# Fitting a helical minibinder to a HigA antitoxin

How does a small protein cover a surface where oily side chains sit right beside charged and polar ones? Burying the oily groups is generally favorable, but a polar group stripped of its water needs a new partner. That was the problem posed by this site on an addiction module antidote protein of the HigA family.

The target sequence: MLPKFRIATHPGAILQAEFLKPMGITQAKLARSLQISLNRVNEMIRGKRGITPESALLLAAYFGNSPEFWMNLQAAHDLSQAREGMRKRPGGAVVRMKGRAGRAHGAD

The starting design, a 69-residue minibinder: SEEEAKRIAAEIETTRKIIISLIYYFRYLKRRRLAGIEAKKAAAGERRLKKMMLVANKKLLLLYMNLDN

In silico complex, binder last:
Amino acid sequence: MLPKFRIATHPGAILQAEFLKPMGITQAKLARSLQISLNRVNEMIRGKRGITPESALLLAAYFGNSPEFWMNLQAAHDLSQAREGMRKRPGGAVVRMKGRAGRAHGAD
Amino acid sequence: SEEEAKRIAAEIETTRKIIISLIYYFRYLKRRRLAGIEAKKAAAGERRLKKMMLVANKKLLLLYMNLDN
């Protein structure tokens, strides 16, 4: 079925696909409205720049949603990248969080 | 599966339309307030609309997480 390890969609791709494109907002218009450089917007859309807390606050103010929406998307992306990187480490990923310290059945 | 991915994409489109409608409605309310047409009595209504936006944004997040899986 589905692969267990995937790179989550970059929040900039979601910004473009779910907000800018359907609303007819150009990258230049967004940059002017947020008072940030066009290059910064372009890099976010292209996935070259993450959405920082500052950018999340600006986007939330512009669209009327919450900064947590943007930060949660960024966190999911960052975690997926980190998980993929951990798969390439010698000995595999750290499994301390997945280990069972006790007997789940019968221990309760 | 291919059918599950199509269903998720359709739900994303529906959620997108809800979010965009809310964004335009917030802008309409802001314009009316700046023009002096509406008083501050709409605070409870604004809180409800922001909650609706929060729910729609959470759904969009979860739909993308399901699509990525």

Every structure here was computed rather than measured, as was every verdict on whether a change helped, hurt or made no difference.

In the starting model, the binder's first helix laid I19, I20, I23 and Y24 across a hydrophobic patch formed by the target's F19, P22, M23 and F63, while binder R16 paired with target E18. The second helix ran from the target's N65, past F69 and L73, to T9 and I14. Each round made one change to the parent sequence, meaning the best design up to that point.

## Helix 1 at the hydrophobic patch

Round 1 tested Y24N, and honestly, the mutant looked like a wash in the prediction. The binder's tyrosine had rested against target M23, which the shorter, polar asparagine only grazed. The ring's contact apparently added little, and the parent sequence kept Y24.

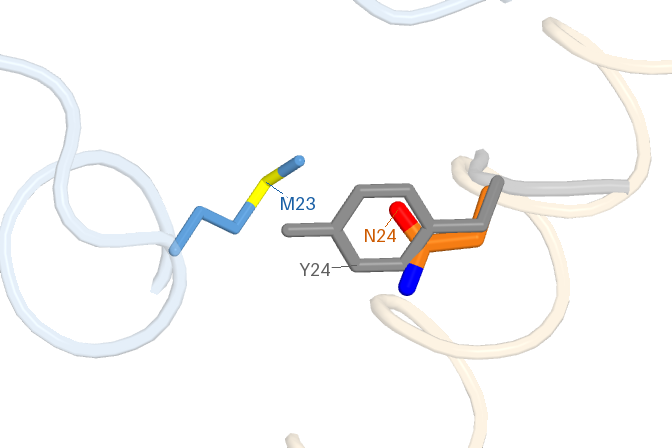
Y24N beside target M23, with the old side chain in gray, the new one in orange and the target's residues in blue. Here and below, any dashes link polar atoms that lie close in one sampled model; the text goes by what most predictions agree on, which may be fewer bonds.

Round 2 tried I20L, and the variant's predicted engagement with the target faded sharply. Binder I20 had nestled against target P22 and M23, but with leucine there, the binder could not be placed reliably. The two side chains are equal in size and differ in where they branch, so this spot probably depended on shape as well as greasiness. I20 stayed.

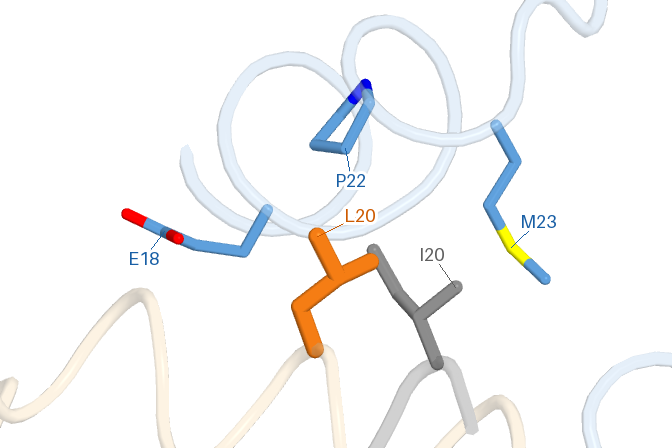
I20L with target residues E18, P22 and M23.

## The binder's C-terminal loop

With D68P installed in round 3, the design was predicted to be a superior binder. The aspartate had touched target A8 and hydrogen-bonded to target T9, backbone included. Proline gave all that up and merely brushed target R6. Nearby, however, the backbone of binder Y64 gained a hydrogen bond to R6, and binder M65 settled against the target's P3 and A8. Proline restricts the backbone, so it may have set the tail in a shape that let its neighbors fit better. D68P joined the parent sequence.

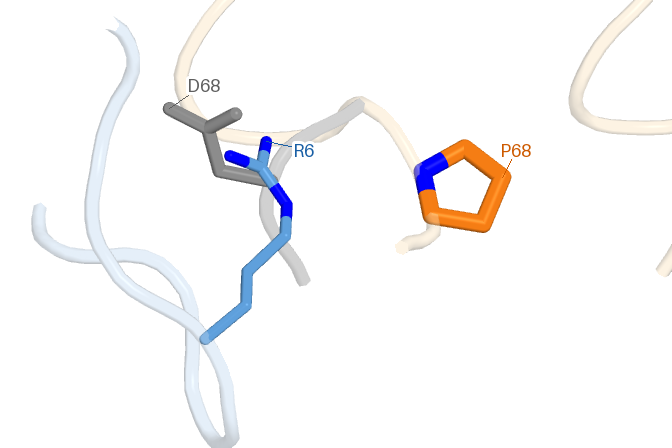
D68P near target R6, with the old binder laid onto the new pose.

Round 4 brought L67E, which by the computed verdict made the design bind far worse. The backbone of binder L67 had hydrogen-bonded to target R6, whereas glutamate kept no consistent contact. Glutamate has the same backbone groups, so the effect was presumably indirect: a charged side chain that prefers water may have drawn the loop away. L67 was retained.

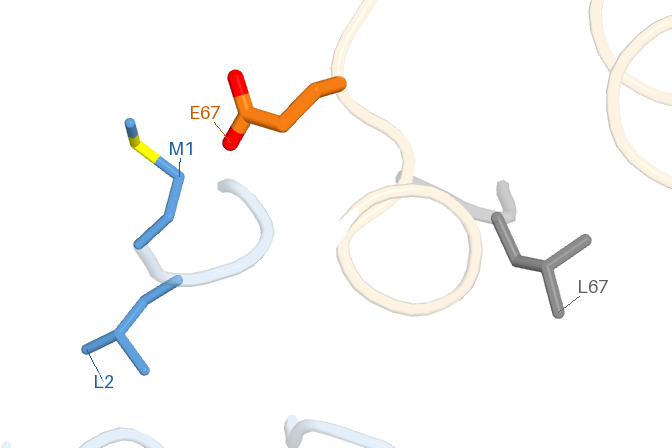
L67E with target M1 and L2, the old binder laid onto the new pose.

## Helix 1 beside the target's E18

Round 5 tested I12K, and frankly, the modelled mutant looked like a long step backward. Binder I12 had only skimmed target E18, and although lysine could in principle pair with that glutamate, no dependable bound arrangement emerged. So faint a contact did not explain so large a loss, though the isoleucine may have supported the binder's own fold. The change was dropped.

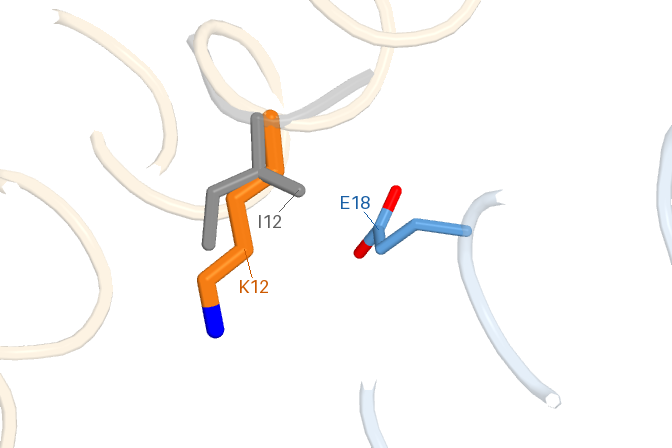
I12K next to target E18.

In round 6, the R16Y variant's expected hold on the target weakened greatly. Binder R16 had formed a salt bridge with target E18 while leaning on target P22, and the tyrosine version found no convincing position on the target. Arginine offers a positive charge at the end of a flexible chain, a combination that a stiff, neutral ring probably could not replace. R16 remained.

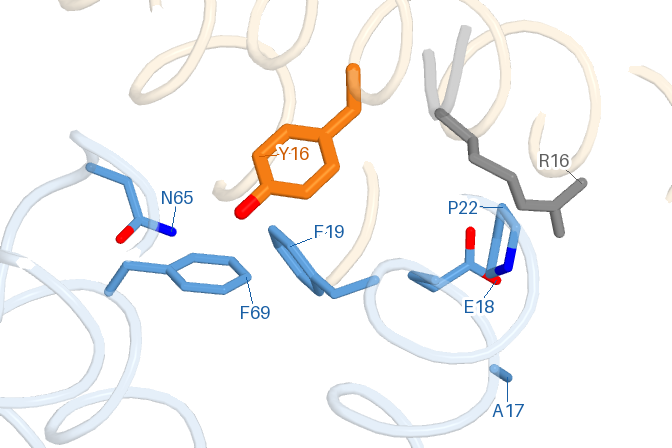
R16Y laid onto the earlier design's pose, among target residues including E18, F19 and P22.

## The far end of helix 2

With M65Y in place for round 7, the design was modelled as a far inferior binder. Binder M65 had fitted among the target's M1, P3, A8 and A76. Tyrosine kept M1 and A76 but lost P3 and A8. Its backbone gained a hydrogen bond to target R6, and binder R16 added packing against target E18, yet these did not compensate. Flexible methionine likely followed this uneven surface better than a flat ring could, and the parent sequence kept it.

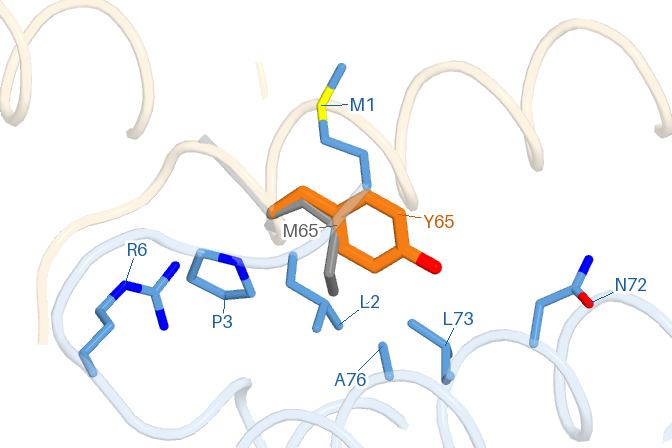
M65Y among target residues including M1, P3, R6 and A76.

Round 8 introduced L61F, which was computed to make the design bind better. The binder's leucine had lain against N72 and L73 on a target helix. Phenylalanine preserved those contacts and also reached A76, a turn farther along. The larger side chain plausibly buried more nonpolar surface without crowding its neighbors. L61F was carried forward alongside D68P.

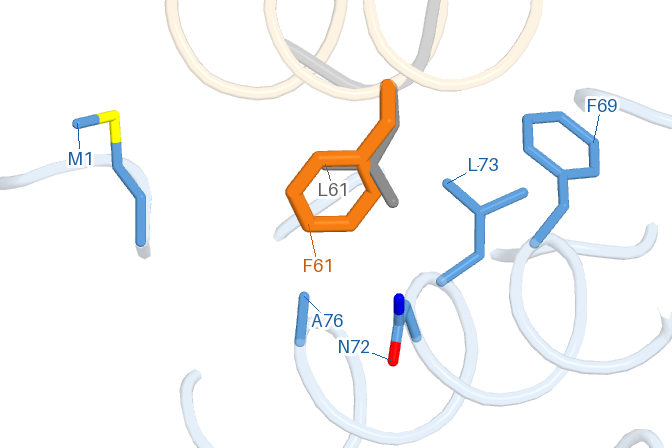
L61F with target M1, F69, N72, L73 and A76.

Round 9 tried N66S, and the mutant looked like an even trade in the model. Binder N66 had made glancing contact with target M1 and R6, and serine kept only the light touch on R6. Swapping one small polar residue for another seemed to matter little at this fringe of the interface. N66 stayed.

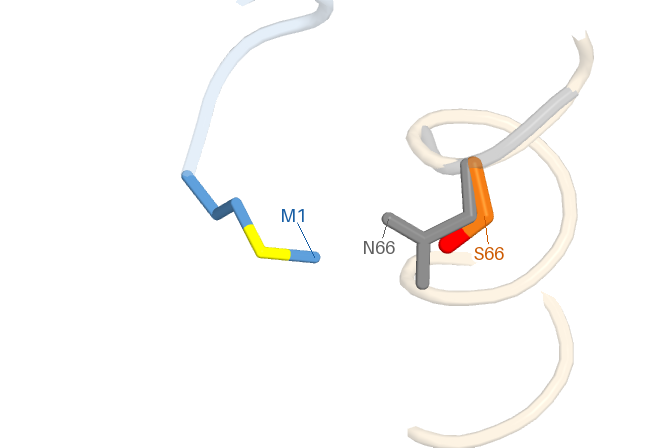
N66S near target M1.

## Back along helix 1

In round 10, the F26M variant's predicted engagement with the target intensified. Both the old and new binder side chains sat against G64 in a target loop, so the contacts alone did not explain the gain. Glycine leaves the backbone exposed, and a flexible chain may have conformed to it more comfortably than a rigid ring. F26M entered the parent sequence.

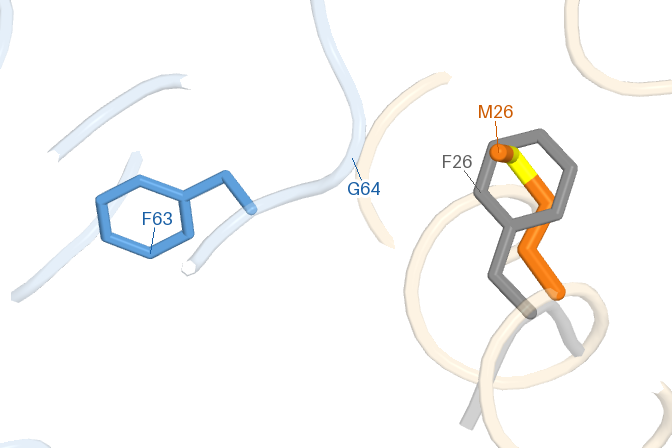
F26M beside target F63 and G64.

With Y24V installed in round 11, the design came out as an equivalent binder in the prediction. The tyrosine's contact with target M23 disappeared, and valine made no lasting contact in its place. Together with Y24N, this suggested that binder position 24 could lose its ring at little cost, whether the replacement was polar or hydrophobic. The parent sequence was unchanged.

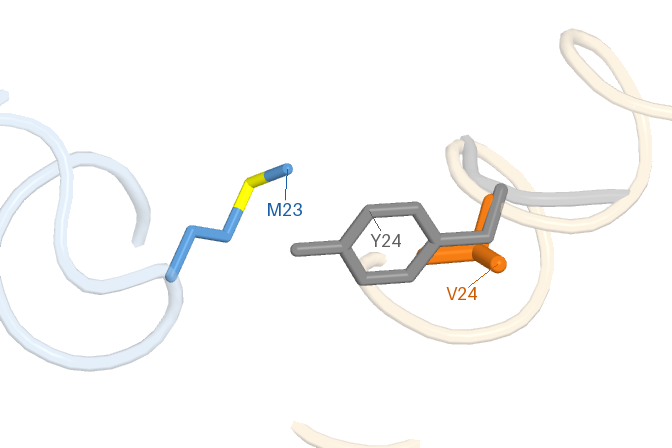
Y24V next to target M23.

Round 12 brought M26Q, which left computed binding about the same. Like methionine, the binder's glutamine lay against target G64, and it added a hydrogen bond to that residue's backbone. The bond may only have repaid the cost of taking an amide out of water. Both side chains are slender and flexible, which fitted the idea that shape mattered more than polarity here. M26 was kept.

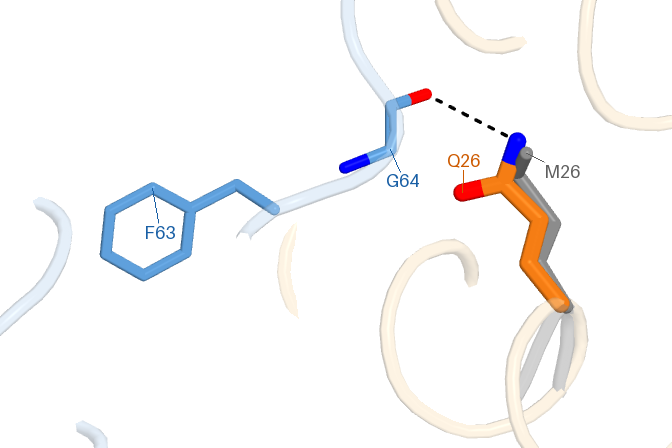
M26Q with target F63 and G64.

Round 13 applied R16Y to a parent sequence that now included L61F and F26M, and the mutant again looked like a major step backward in the prediction. Arginine had still been pairing with target E18 and resting on target P22, while tyrosine left the binder's placement uncertain. Gains elsewhere apparently could not cover for the loss of that arginine, so R16 stayed.

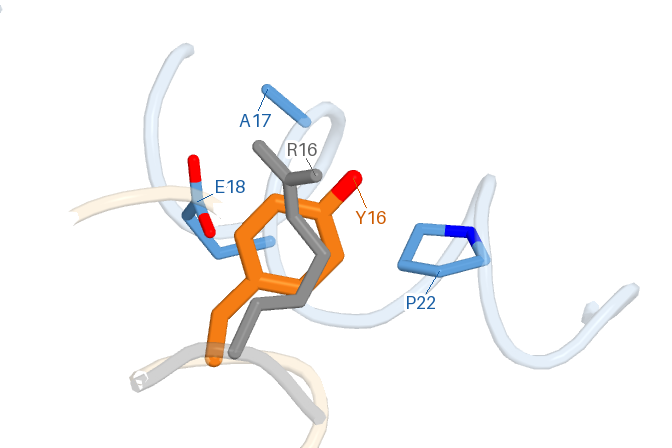
R16Y laid onto the earlier design's pose, with target A17, E18 and P22.

## The target-facing side of helix 2

In round 14, the Y64W variant's modelled engagement with the target held steady. Tryptophan reproduced the tyrosine's contacts: it lay against the target's T9, I14 and E18, hydrogen-bonded to E18, and kept the bond from its own backbone to target R6. Both residues combine an aromatic surface with a hydrogen-bond donor, which probably made them interchangeable. The parent sequence retained Y64.

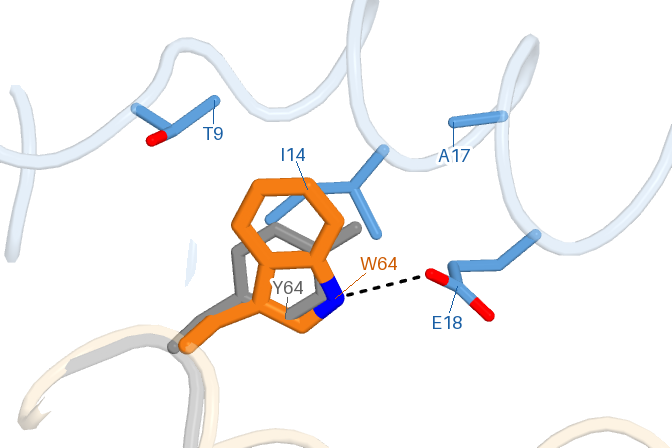
Y64W among target T9, I14, A17 and E18.

With L54D in round 15, the design was expected to be a comparable binder. Leucine had scarcely reached target S66, whereas aspartate hydrogen-bonded to it. Binder K50 also came to rest against the target's G64 and N65 and formed its own hydrogen bond to S66. Water competes for such polar partners, which may be why the extra contacts brought no clear benefit. L54 stayed.

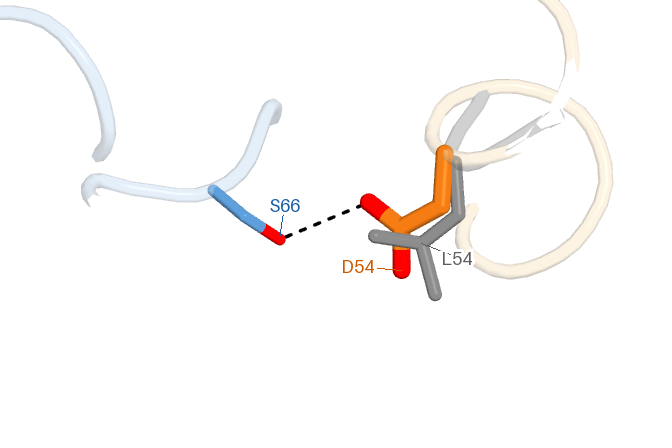
L54D beside target S66.

Round 16 tested F61D, which was predicted to make the design bind far worse. Binder F61 had spanned the target's N72, L73 and A76, and with aspartate there, no trustworthy model of the complex emerged. A short, charged side chain would cover little of that surface and be costly to bury. The order at this position, phenylalanine over leucine with aspartate far behind phenylalanine, pointed to a preference for hydrophobic bulk. F61 was kept.

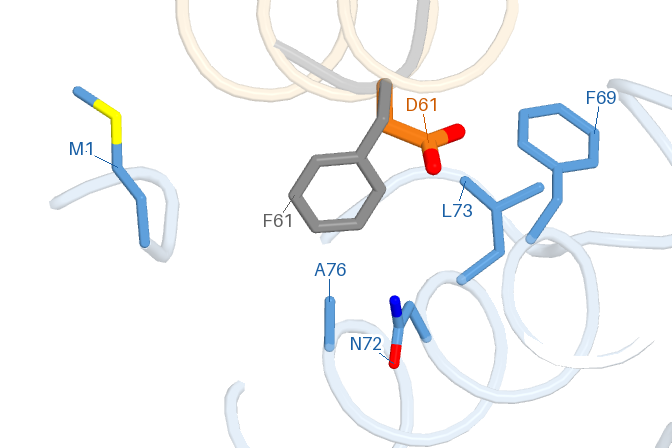
F61D laid onto the earlier design's pose, with target residues including N72, L73 and A76.

## The whole interface

The best design overall carried F26M/L61F/D68P. It was predicted to bind far better than the starting design, and its interface was modelled with confidence.

The final sequence: SEEEAKRIAAEIETTRKIIISLIYYMRYLKRRRLAGIEAKKAAAGERRLKKMMLVANKKLFLLYMNLPN

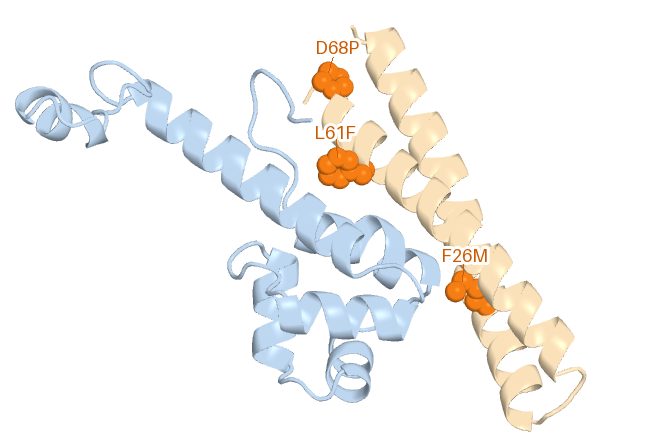
The final complex, with the target in pale blue, the binder in pale orange and the side chains that differ from the start as orange spheres.

On helix 1, the predictions favored a hydrophobic face, with I19, I20 and I23 covering the target's F19, P22, M23 and F63. Of those three, only position 20 was varied, and it strongly preferred isoleucine to leucine. They also favored arginine at 16 to pair with target E18, and a slender, flexible methionine or glutamine at 26 against target G64. Binder R27 hydrogen-bonded to the backbone of target Y62, though its importance went untested.

On helix 2, the predictions favored phenylalanine at 61 across the target's N72, L73 and A76, an aromatic hydrogen-bond donor at 64 for target E18, and methionine at 65 against the target's P3, A8 and A76. Binder M53, N57 and L60, also untested, covered the target's N65 and F69. In the tail, leucine at 67 and proline at 68 went with hydrogen bonds from the binder's backbone to target R6.

Binder positions 24, 54 and 66 tolerated the changes tried, and extra hydrogen bonds from 26 or 54 earned no clear predicted gain. The choices to avoid, by these predictions, were a charge in place of the hydrophobic residue at 12, 61 or 67, tyrosine in place of the flexible chain at 16 or 65, and a shift in branching at 20.